The target is a bacterial DoxX family protein.

Target sequence: MNAPKLSGSTLQNLGLLVLRVGVGSSMFLNHGLGKLLAGPEKWEKVGGAMEMVGISFLPLFWGFMAAFAESIGSLMLVLGLKTRLAAFLLACTMVMAALTHLNLPPEEARAGWSGASHALEFLSVSVALICLGGGAWGLDRKG

Starting nanobody, numbered sequentially along the chain: EVQLVESGGGVVQPGGSLRLSCVASRITDLSYLMAWYRQTPGNQRDWLATILRYGDTGYADSVKGRFTVSRDNAKNTVYLQMNSLRPEDTALYYCRDHYYDYWGQGTLVTVSS

Folding the sequences together gives this model.
């Protein structure tokens, strides 16, 4: 037997695993868990951002959905469970986070493309996972 | 027609304090993202502070620690509390609604001995 070859699908599955675990763990530990545990007052503050796209109703519901996406949805990414759905939910929250930073006065430290960069980076990974799925090394097992 | 109306400006000695108010005319609510700016003659408007509907704030370094922005959503009003005023704070102060891009007409603050 010659030197072992790694198939393209093996490397693709490894890459998708690394993306899911890296993004999912970081999002859960640094953003989602705290947001979910902070409760309705924080959720209302987060959901208020929907006003930027013309939606002024149910800020509490929108904030809860963001907390859910960034907590439970992030764990689903780690496990590879309903990966495309979890990635879609995260992409939505990352769009709203980026819009918040882009709409701040340009002079503010949090403003602009620099301030939105974390959200845009997570958005890019989330879109990639929507397109590619979770691969064979997740609970969905259908890639 | 929606207009923002600033008030509370005046003449004050250095080290003094003023509280500015900004209210939307008629029944239109102030937007999620409101901000305060100031302008001296011959210069562009400078950003001072931002406040979101639920209390998140940001400040320019030149005023951090001296100015405090707040809002009362029930009164549809945004405030700027200015403490430890200096002569270089002399300017025309504006309120801005960032969603609709509305500006008020401004309220003059003069800090002089």
């Amino acid at each position: 037997m010659n030197a072992p070859k790694l198939s393209g699908s093996t490397l693709q599955n490894l890459g998708l695993l690394v993306l899911r675990v890296g993004v999912g763990s970081s999002m859960f530990l640094n953003h989602g868990l705290g947001k979910l545990l902070a409760g309705p007052e924080k959720w209302e503050k987060v959901g208020g951002a929907m006003e930027m796209v013309g939606i002024s109703f149910l800020p509490l519901f929108w904030g809860f959905m963001a907390a859910f996406a960034e907590s439970i949805g992030s764990l689903m990414l780690v496990l590879g469970l309903k990966t495309r759905l979890a990635a879609f939910l995260l992409a939505c929250t990352m769009v709203m986070a980026a819009l918040t930073h882009l709409n701040l006065p340009p002079e503010e430290a949090r403003a602009g493309w620099s301030g939105a960069s974390h959200a845009l980076e997570f958005l890019s990974v989330s879109v990639a996972l929507i397109c590619l799925g979770g691969g064979a090394w997740g609970l969905d097992r259908k890639g | 027609e929606v207009q923002l109306v600033e008030s509370g400006g005046g003449v004050v000695q250095p080290g003094g304090s003023l509280r500015l108010s900004c209210v939307a005319s008629r029944i239109t609510d102030l937007s999620y993202l409101m901000a305060w700016y100031r302008q001296t003659p011959g210069n562009q408007r400078d950003w001072l502070a931002t406040i979101l509907r639920y209390g998140d704030t940001g400040y320019a370094d030149s005023v951090k620690g001296r100015f405090t922005v707040s809002r009362d959503n029930a009164k549809n009003t945004v405030y700027l509390q200015m403490n430890s005023l200096r002569p270089e704070d002399t300017a025309l102060y504006y309120c801005r609604d960032h969603y609709y891009d509305y500006w008020g007409q401004g309220t003059l603050v003069t800090v002089s001995s």

All structures and outcomes described here were predicted by computation, and none was measured in an experiment.

## Variant 1: T50I/R53N

The CDR2 replacements T50I/R53N underperformed in silico against the starting nanobody, which remained the reference. The binder's Thr50 had rested against target Pro105 and hydrogen-bonded to Glu108, while its Arg53 formed a salt bridge with target Glu51. Isoleucine lacks the hydroxyl and asparagine the charge, so either loss may have mattered, but the variant could not be placed reliably on the target.

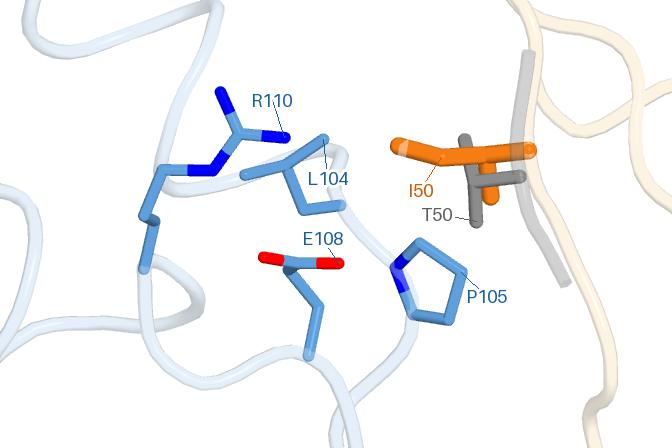
T50I near target Pro105 and Glu108, with the old side chain in gray, the new one in orange and target residues in blue. Throughout, dashed lines are the polar contacts of just the one model drawn; the text goes by what most predictions agree on, which may be fewer bonds.

## Variant 2: L33G/G58N

With L33G/G58N, in CDR1 and CDR2, predicted affinity fell. The binder's Leu33 had lain against target Asn103 and Leu104, whereas its Gly58 only grazed target Glu108 and Arg110. No dependable pose emerged. Losing leucine's nonpolar surface is a plausible cause, though the two replacements were not separated.

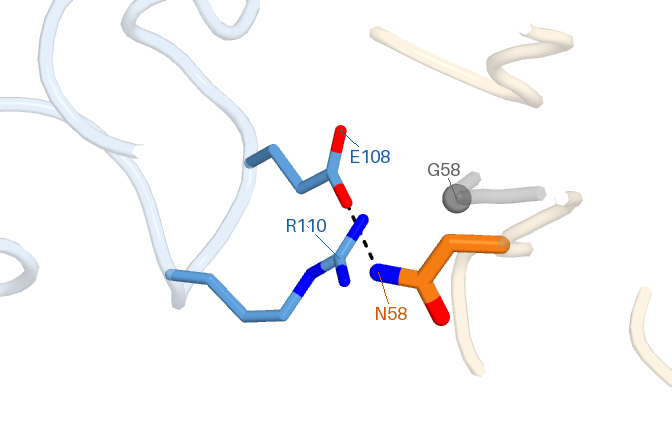
G58N beside target Glu108 and Arg110.

## Variant 3: Y32P

Y32P, in CDR1, underperformed in silico. The binder's Tyr32 had covered Gly48, Ala49, Glu51 and Met52 on a target helix, where the small glycine and alanine leave room for a broad ring. Proline offers less surface and constrains the backbone, which may explain why the variant found no convincing position.

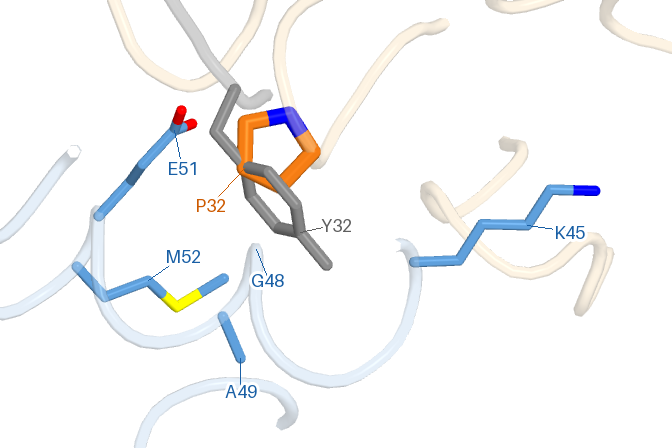
Y32P against target Gly48, Ala49, Glu51 and Met52.

## Variant 4: Y32R/R53H

Combining Y32R/R53H lowered predicted affinity and left the binding geometry uncertain. The binder gave up both the ring lying on the target helix and the arginine paired with target Glu51. A flexible arginine may be a poor substitute for that ring, and histidine is short and mostly uncharged at neutral pH.

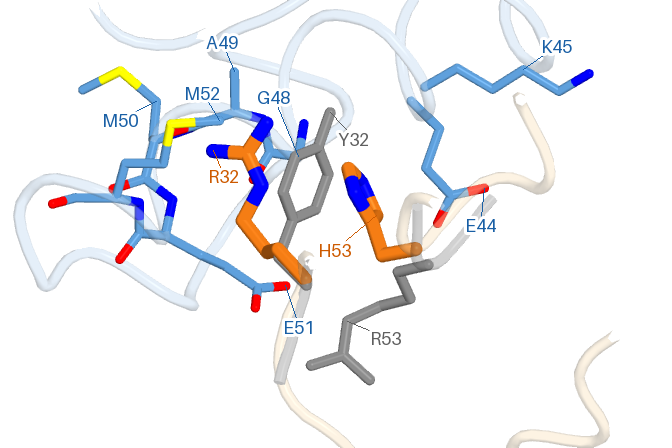
Y32R/R53H laid onto the reference pose, near target Gly48, Ala49, Glu51 and Met52.

## Variant 5: H98Y

The CDR3 replacement H98Y left predicted affinity about level and was not kept. The binder's His98 had leaned on target Pro105. Another aromatic ring could plausibly do the same job, but the modelled complex was too uncertain to show it.

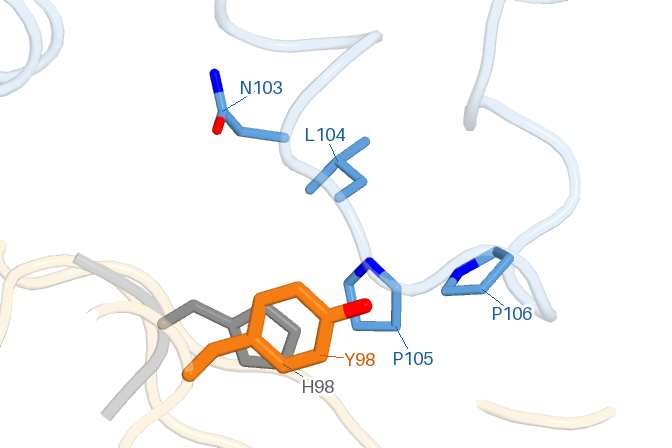
H98Y near target Asn103, Leu104, Pro105 and Pro106.

## Variant 6: L33K

L33K underperformed the reference in silico. It put a charged side chain where the binder's Leu33 had met target Asn103 and Leu104. No reliable pose was available, but shielding a charge from water is costly, and this site probably prefers a nonpolar partner.

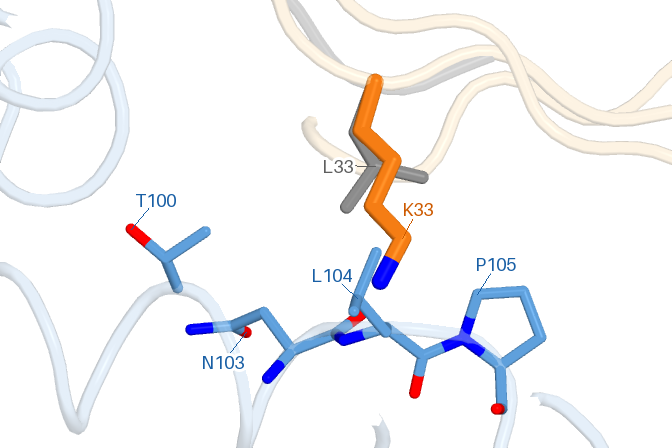
L33K laid onto the reference pose, beside target Thr100, Asn103, Leu104 and Pro105.

## Variant 7: Y54V

With Y54V in CDR2, predicted affinity rose, and this variant became the reference. The binder's Tyr54 had touched target Glu44, Lys45 and Gly48, while the smaller valine settled against Lys45 and Val46.

Other contacts shifted too. The binder's Arg53 moved its salt bridge from target Glu51 to Glu44 and met Lys45. Binder Tyr99 gained contact with target Glu51, and binder Thr50 lost touch with target Pro105. A compact side chain may have let the loop sit more comfortably along the helix.

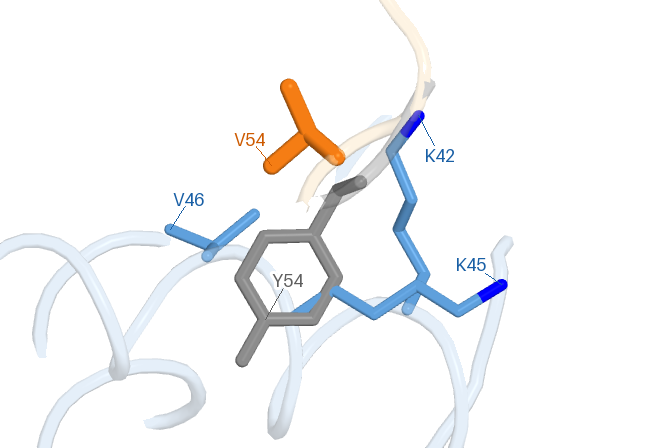
Y54V near target Lys42, Lys45 and Val46, with the old binder laid onto the new pose.

## Variant 8: T50N/R53D

T50N/R53D underperformed the new reference by a wide margin in silico, with no trustworthy pose. The binder's Arg53 had paired with target Glu44, so aspartate may have turned attraction into repulsion. Replacing binder Thr50 also removed the hydroxyl at its hydrogen-bonding site beside target Glu108.

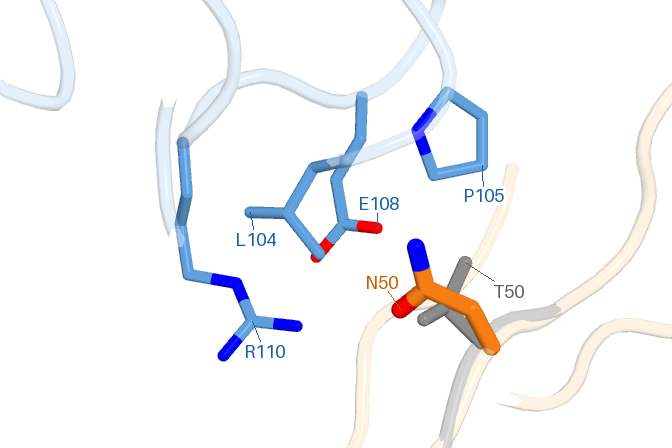
T50N laid onto the reference pose, near target Pro105, Glu108 and Arg110.

## Variant 9: T50N/D56W

After T50N/D56W, both in CDR2, predicted affinity fell. The binder's Asn50 touched target Pro105 but lacked threonine's hydrogen bond to Glu108. Binder Asp56, originally salt-bridged to target Arg110, only skimmed it in the reference, whereas tryptophan lay against both His101 and Arg110.

Elsewhere, binder Thr57 gained a backbone hydrogen bond to target Arg110, binder Leu33 lost target Asn103, and binder Arg53 switched from target Glu44 back to Glu51. The new contacts apparently did not repay the losses.

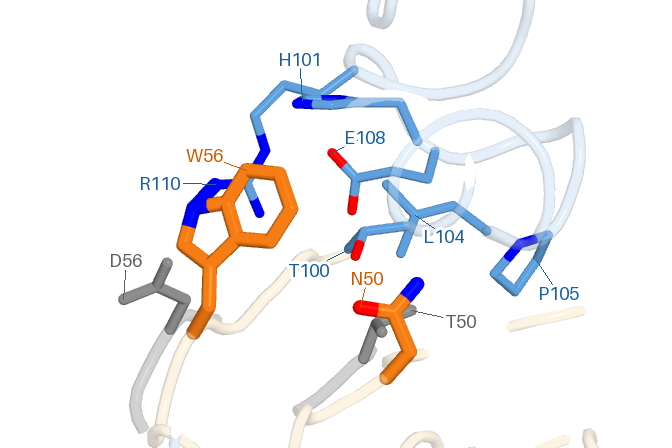
T50N/D56W with target His101, Pro105, Glu108 and Arg110.

## Variant 10: Y32P/T57S

Y32P/T57S sent predicted affinity sharply down, and the complex could not be modelled with confidence. The binder's Tyr32 had covered target Gly48 and Ala49 and made a backbone hydrogen bond to Glu51. Its Thr57, in CDR2, scarcely reached target Arg110. Proline has no backbone NH to donate, making it the likelier cause, although this pair alone could not establish that.

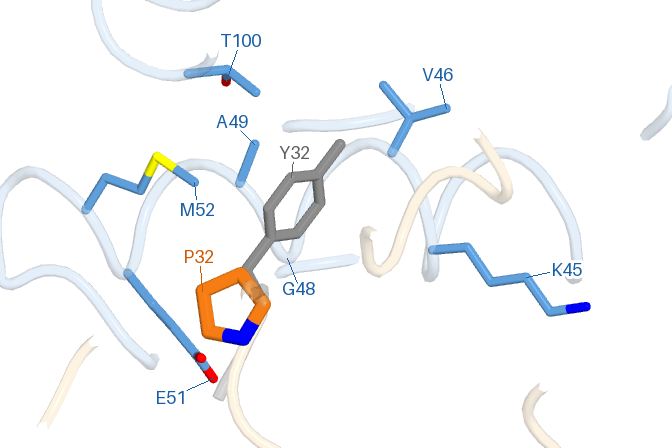
Y32P beside target Gly48, Ala49 and Glu51.

## Variant 11: V54Y/T57S

V54Y/T57S underperformed heavily in silico and gave no clear binding arrangement. It restored the bulky tyrosine where the binder's Val54 had fitted against target Lys45 and Val46. That agreed with a preference for a compact residue there, though T57S may have contributed.

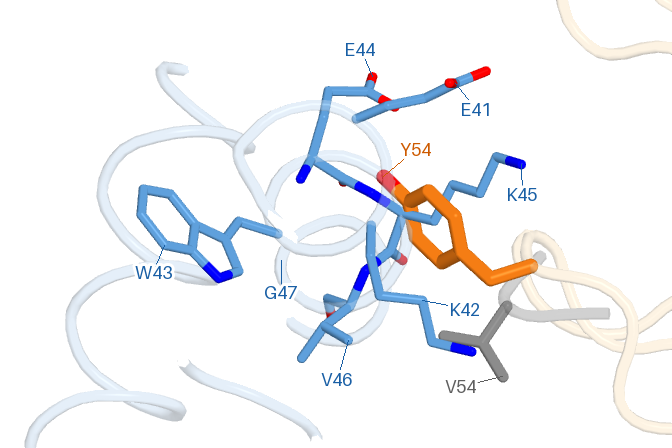
V54Y laid onto the reference pose, near target Lys42, Glu44, Lys45 and Val46.

## Variant 12: R53T/D56N

With R53T/D56N, predicted affinity fell steeply. The binder's Arg53 had bridged to target Glu44 and lain along Lys45, while its Asp56 made only marginal contact with target Arg110. Threonine has neither arginine's reach nor its charge, which seems the stronger explanation, but there was no dependable structure to check.

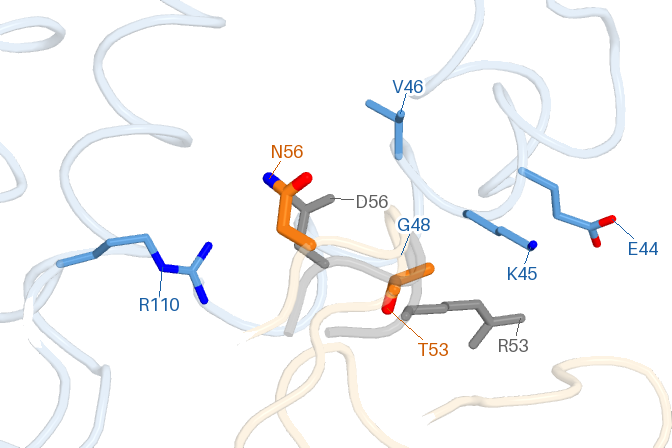
R53T/D56N with target Glu44, Lys45 and Arg110.

## Variant 13: S31A/Y99E

S31A/Y99E, in CDR1 and CDR3, underperformed in silico. Binder position 31 brushed target Glu51 both before and after. The binder's Tyr99 had contacted target Glu51 and Met52 and hydrogen-bonded to the Glu51 backbone. Glutamate kept only the contact with Glu51, probably an unfavorable meeting of negative charges. Binder Arg53 also traded target Glu44 for Glu51.

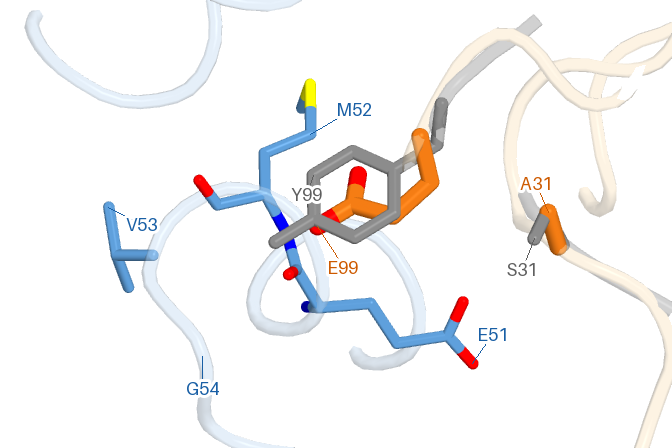
S31A/Y99E near target Glu51 and Met52.

## Variant 14: L33F/Y99R

L33F/Y99R outperformed the reference in silico, and both replacements were carried forward alongside Y54V. The binder's Phe33 retained target Asn103 and Leu104 and also reached Met52 and Thr100, suggesting that the larger ring filled the site better. Binder Arg99 preserved tyrosine's contacts, including the hydrogen bond to the target's Glu51 backbone, and binder Thr50 regained target Pro105. The added nonpolar surface, the positive charge near Glu51, or both could have helped.

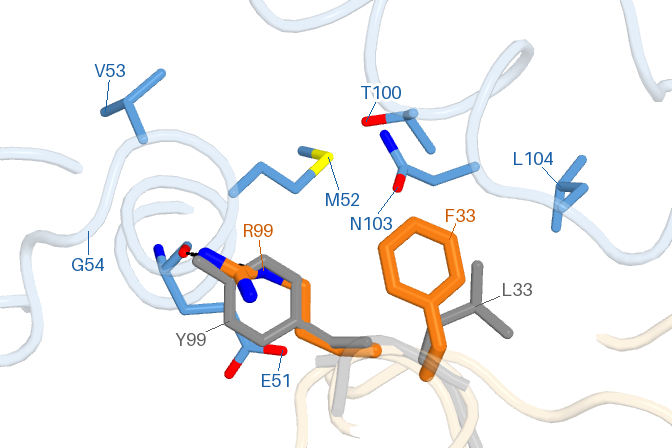
L33F/Y99R among target Glu51, Met52, Thr100, Asn103 and Leu104.

## Variant 15: Y100P

The CDR3 replacement Y100P reduced predicted affinity. The binder's Tyr100 had hardly touched target Glu51, and proline made no consistent contact, so the contacts explain little. Proline may instead have disturbed the loop that positions binder His98 and Arg99.

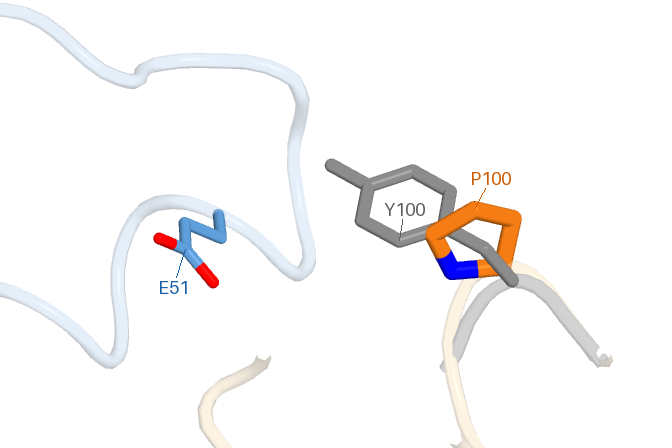
Y100P beside target Glu51.

## Variant 16: S31P/T50S

With S31P/T50S, predicted affinity rose, making this variant the reference. The binder's Ser50 kept the contact with target Pro105 and the hydrogen bond to Glu108, consistent with the hydroxyl being the useful feature. Binder Ser31 had by now hydrogen-bonded to target Glu51, which proline only grazed.

Meanwhile, binder Arg99 gained a salt bridge to that glutamate, although the binder's negatively charged Asp97 also came close to it. Proline may have steadied CDR1 or freed Glu51 for the arginine, but neither replacement was tested alone.

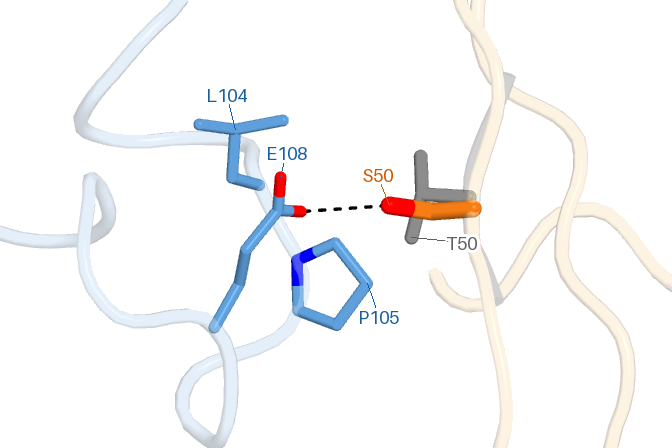
T50S near target Leu104, Pro105 and Glu108.

## Variant 17: Y32P

Applied alone to the updated reference, Y32P underperformed drastically in silico and yielded no reliable pose. The binder's Tyr32 had lain across target Gly48, Ala49 and Glu51, with a backbone hydrogen bond to Glu51. Proline probably sacrificed both the ring's coverage and that bond.

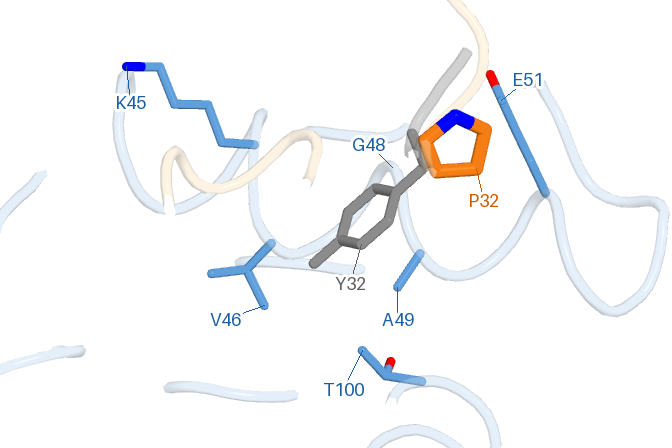
Y32P facing target Gly48, Ala49 and Glu51.

## The resulting design

The best design was variant 16, carrying S31P/L33F/T50S/Y54V/Y99R. It far outperformed the starting nanobody in silico, and its interface was predicted with moderate confidence.

Final sequence: EVQLVESGGGVVQPGGSLRLSCVASRITDLPYFMAWYRQTPGNQRDWLASILRVGDTGYADSVKGRFTVSRDNAKNTVYLQMNSLRPEDTALYYCRDHRYDYWGQGTLVTVSS

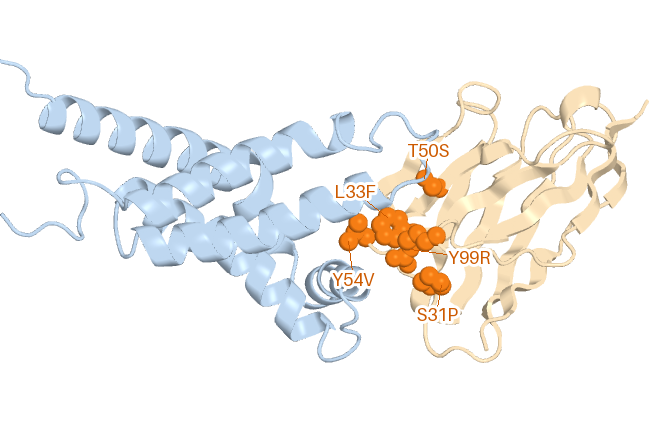
The whole final complex, with the target in pale blue, the binder in pale orange and side chains that differ from the start as orange spheres.

## What this target wants from a binder

Along the target's helical stretch from Lys42 to Met52, the predictions favor a binder with tyrosine at 32 to cover Gly48 and Ala49, and a compact nonpolar residue such as valine at 54. Long, positive side chains at binder positions 53 and 99 appear to suit target Glu44 and Glu51, respectively.

Around target Thr100 to Glu108, they favor a large hydrophobic residue such as phenylalanine at binder position 33 and a small hydroxyl-bearing one at 50 to meet Glu108. The binder's framework Trp47, never varied, lay against target Pro105, Glu107 and Glu108. Its His98 touched target Leu104 and Pro105 and hydrogen-bonded to the Asn103 backbone, though tyrosine had fared about as well there in the starting design.

The preferences at binder positions 50, 53 and 99, and for Phe33 and Pro31, came from paired replacements and are less certain. With that caution, the predictions argue against proline at binder position 32 or 100, lysine or glycine at 33, a bulky ring at 54, an acidic residue at 53 or 99, and giving up the hydroxyl at 50 or the arginine at 53.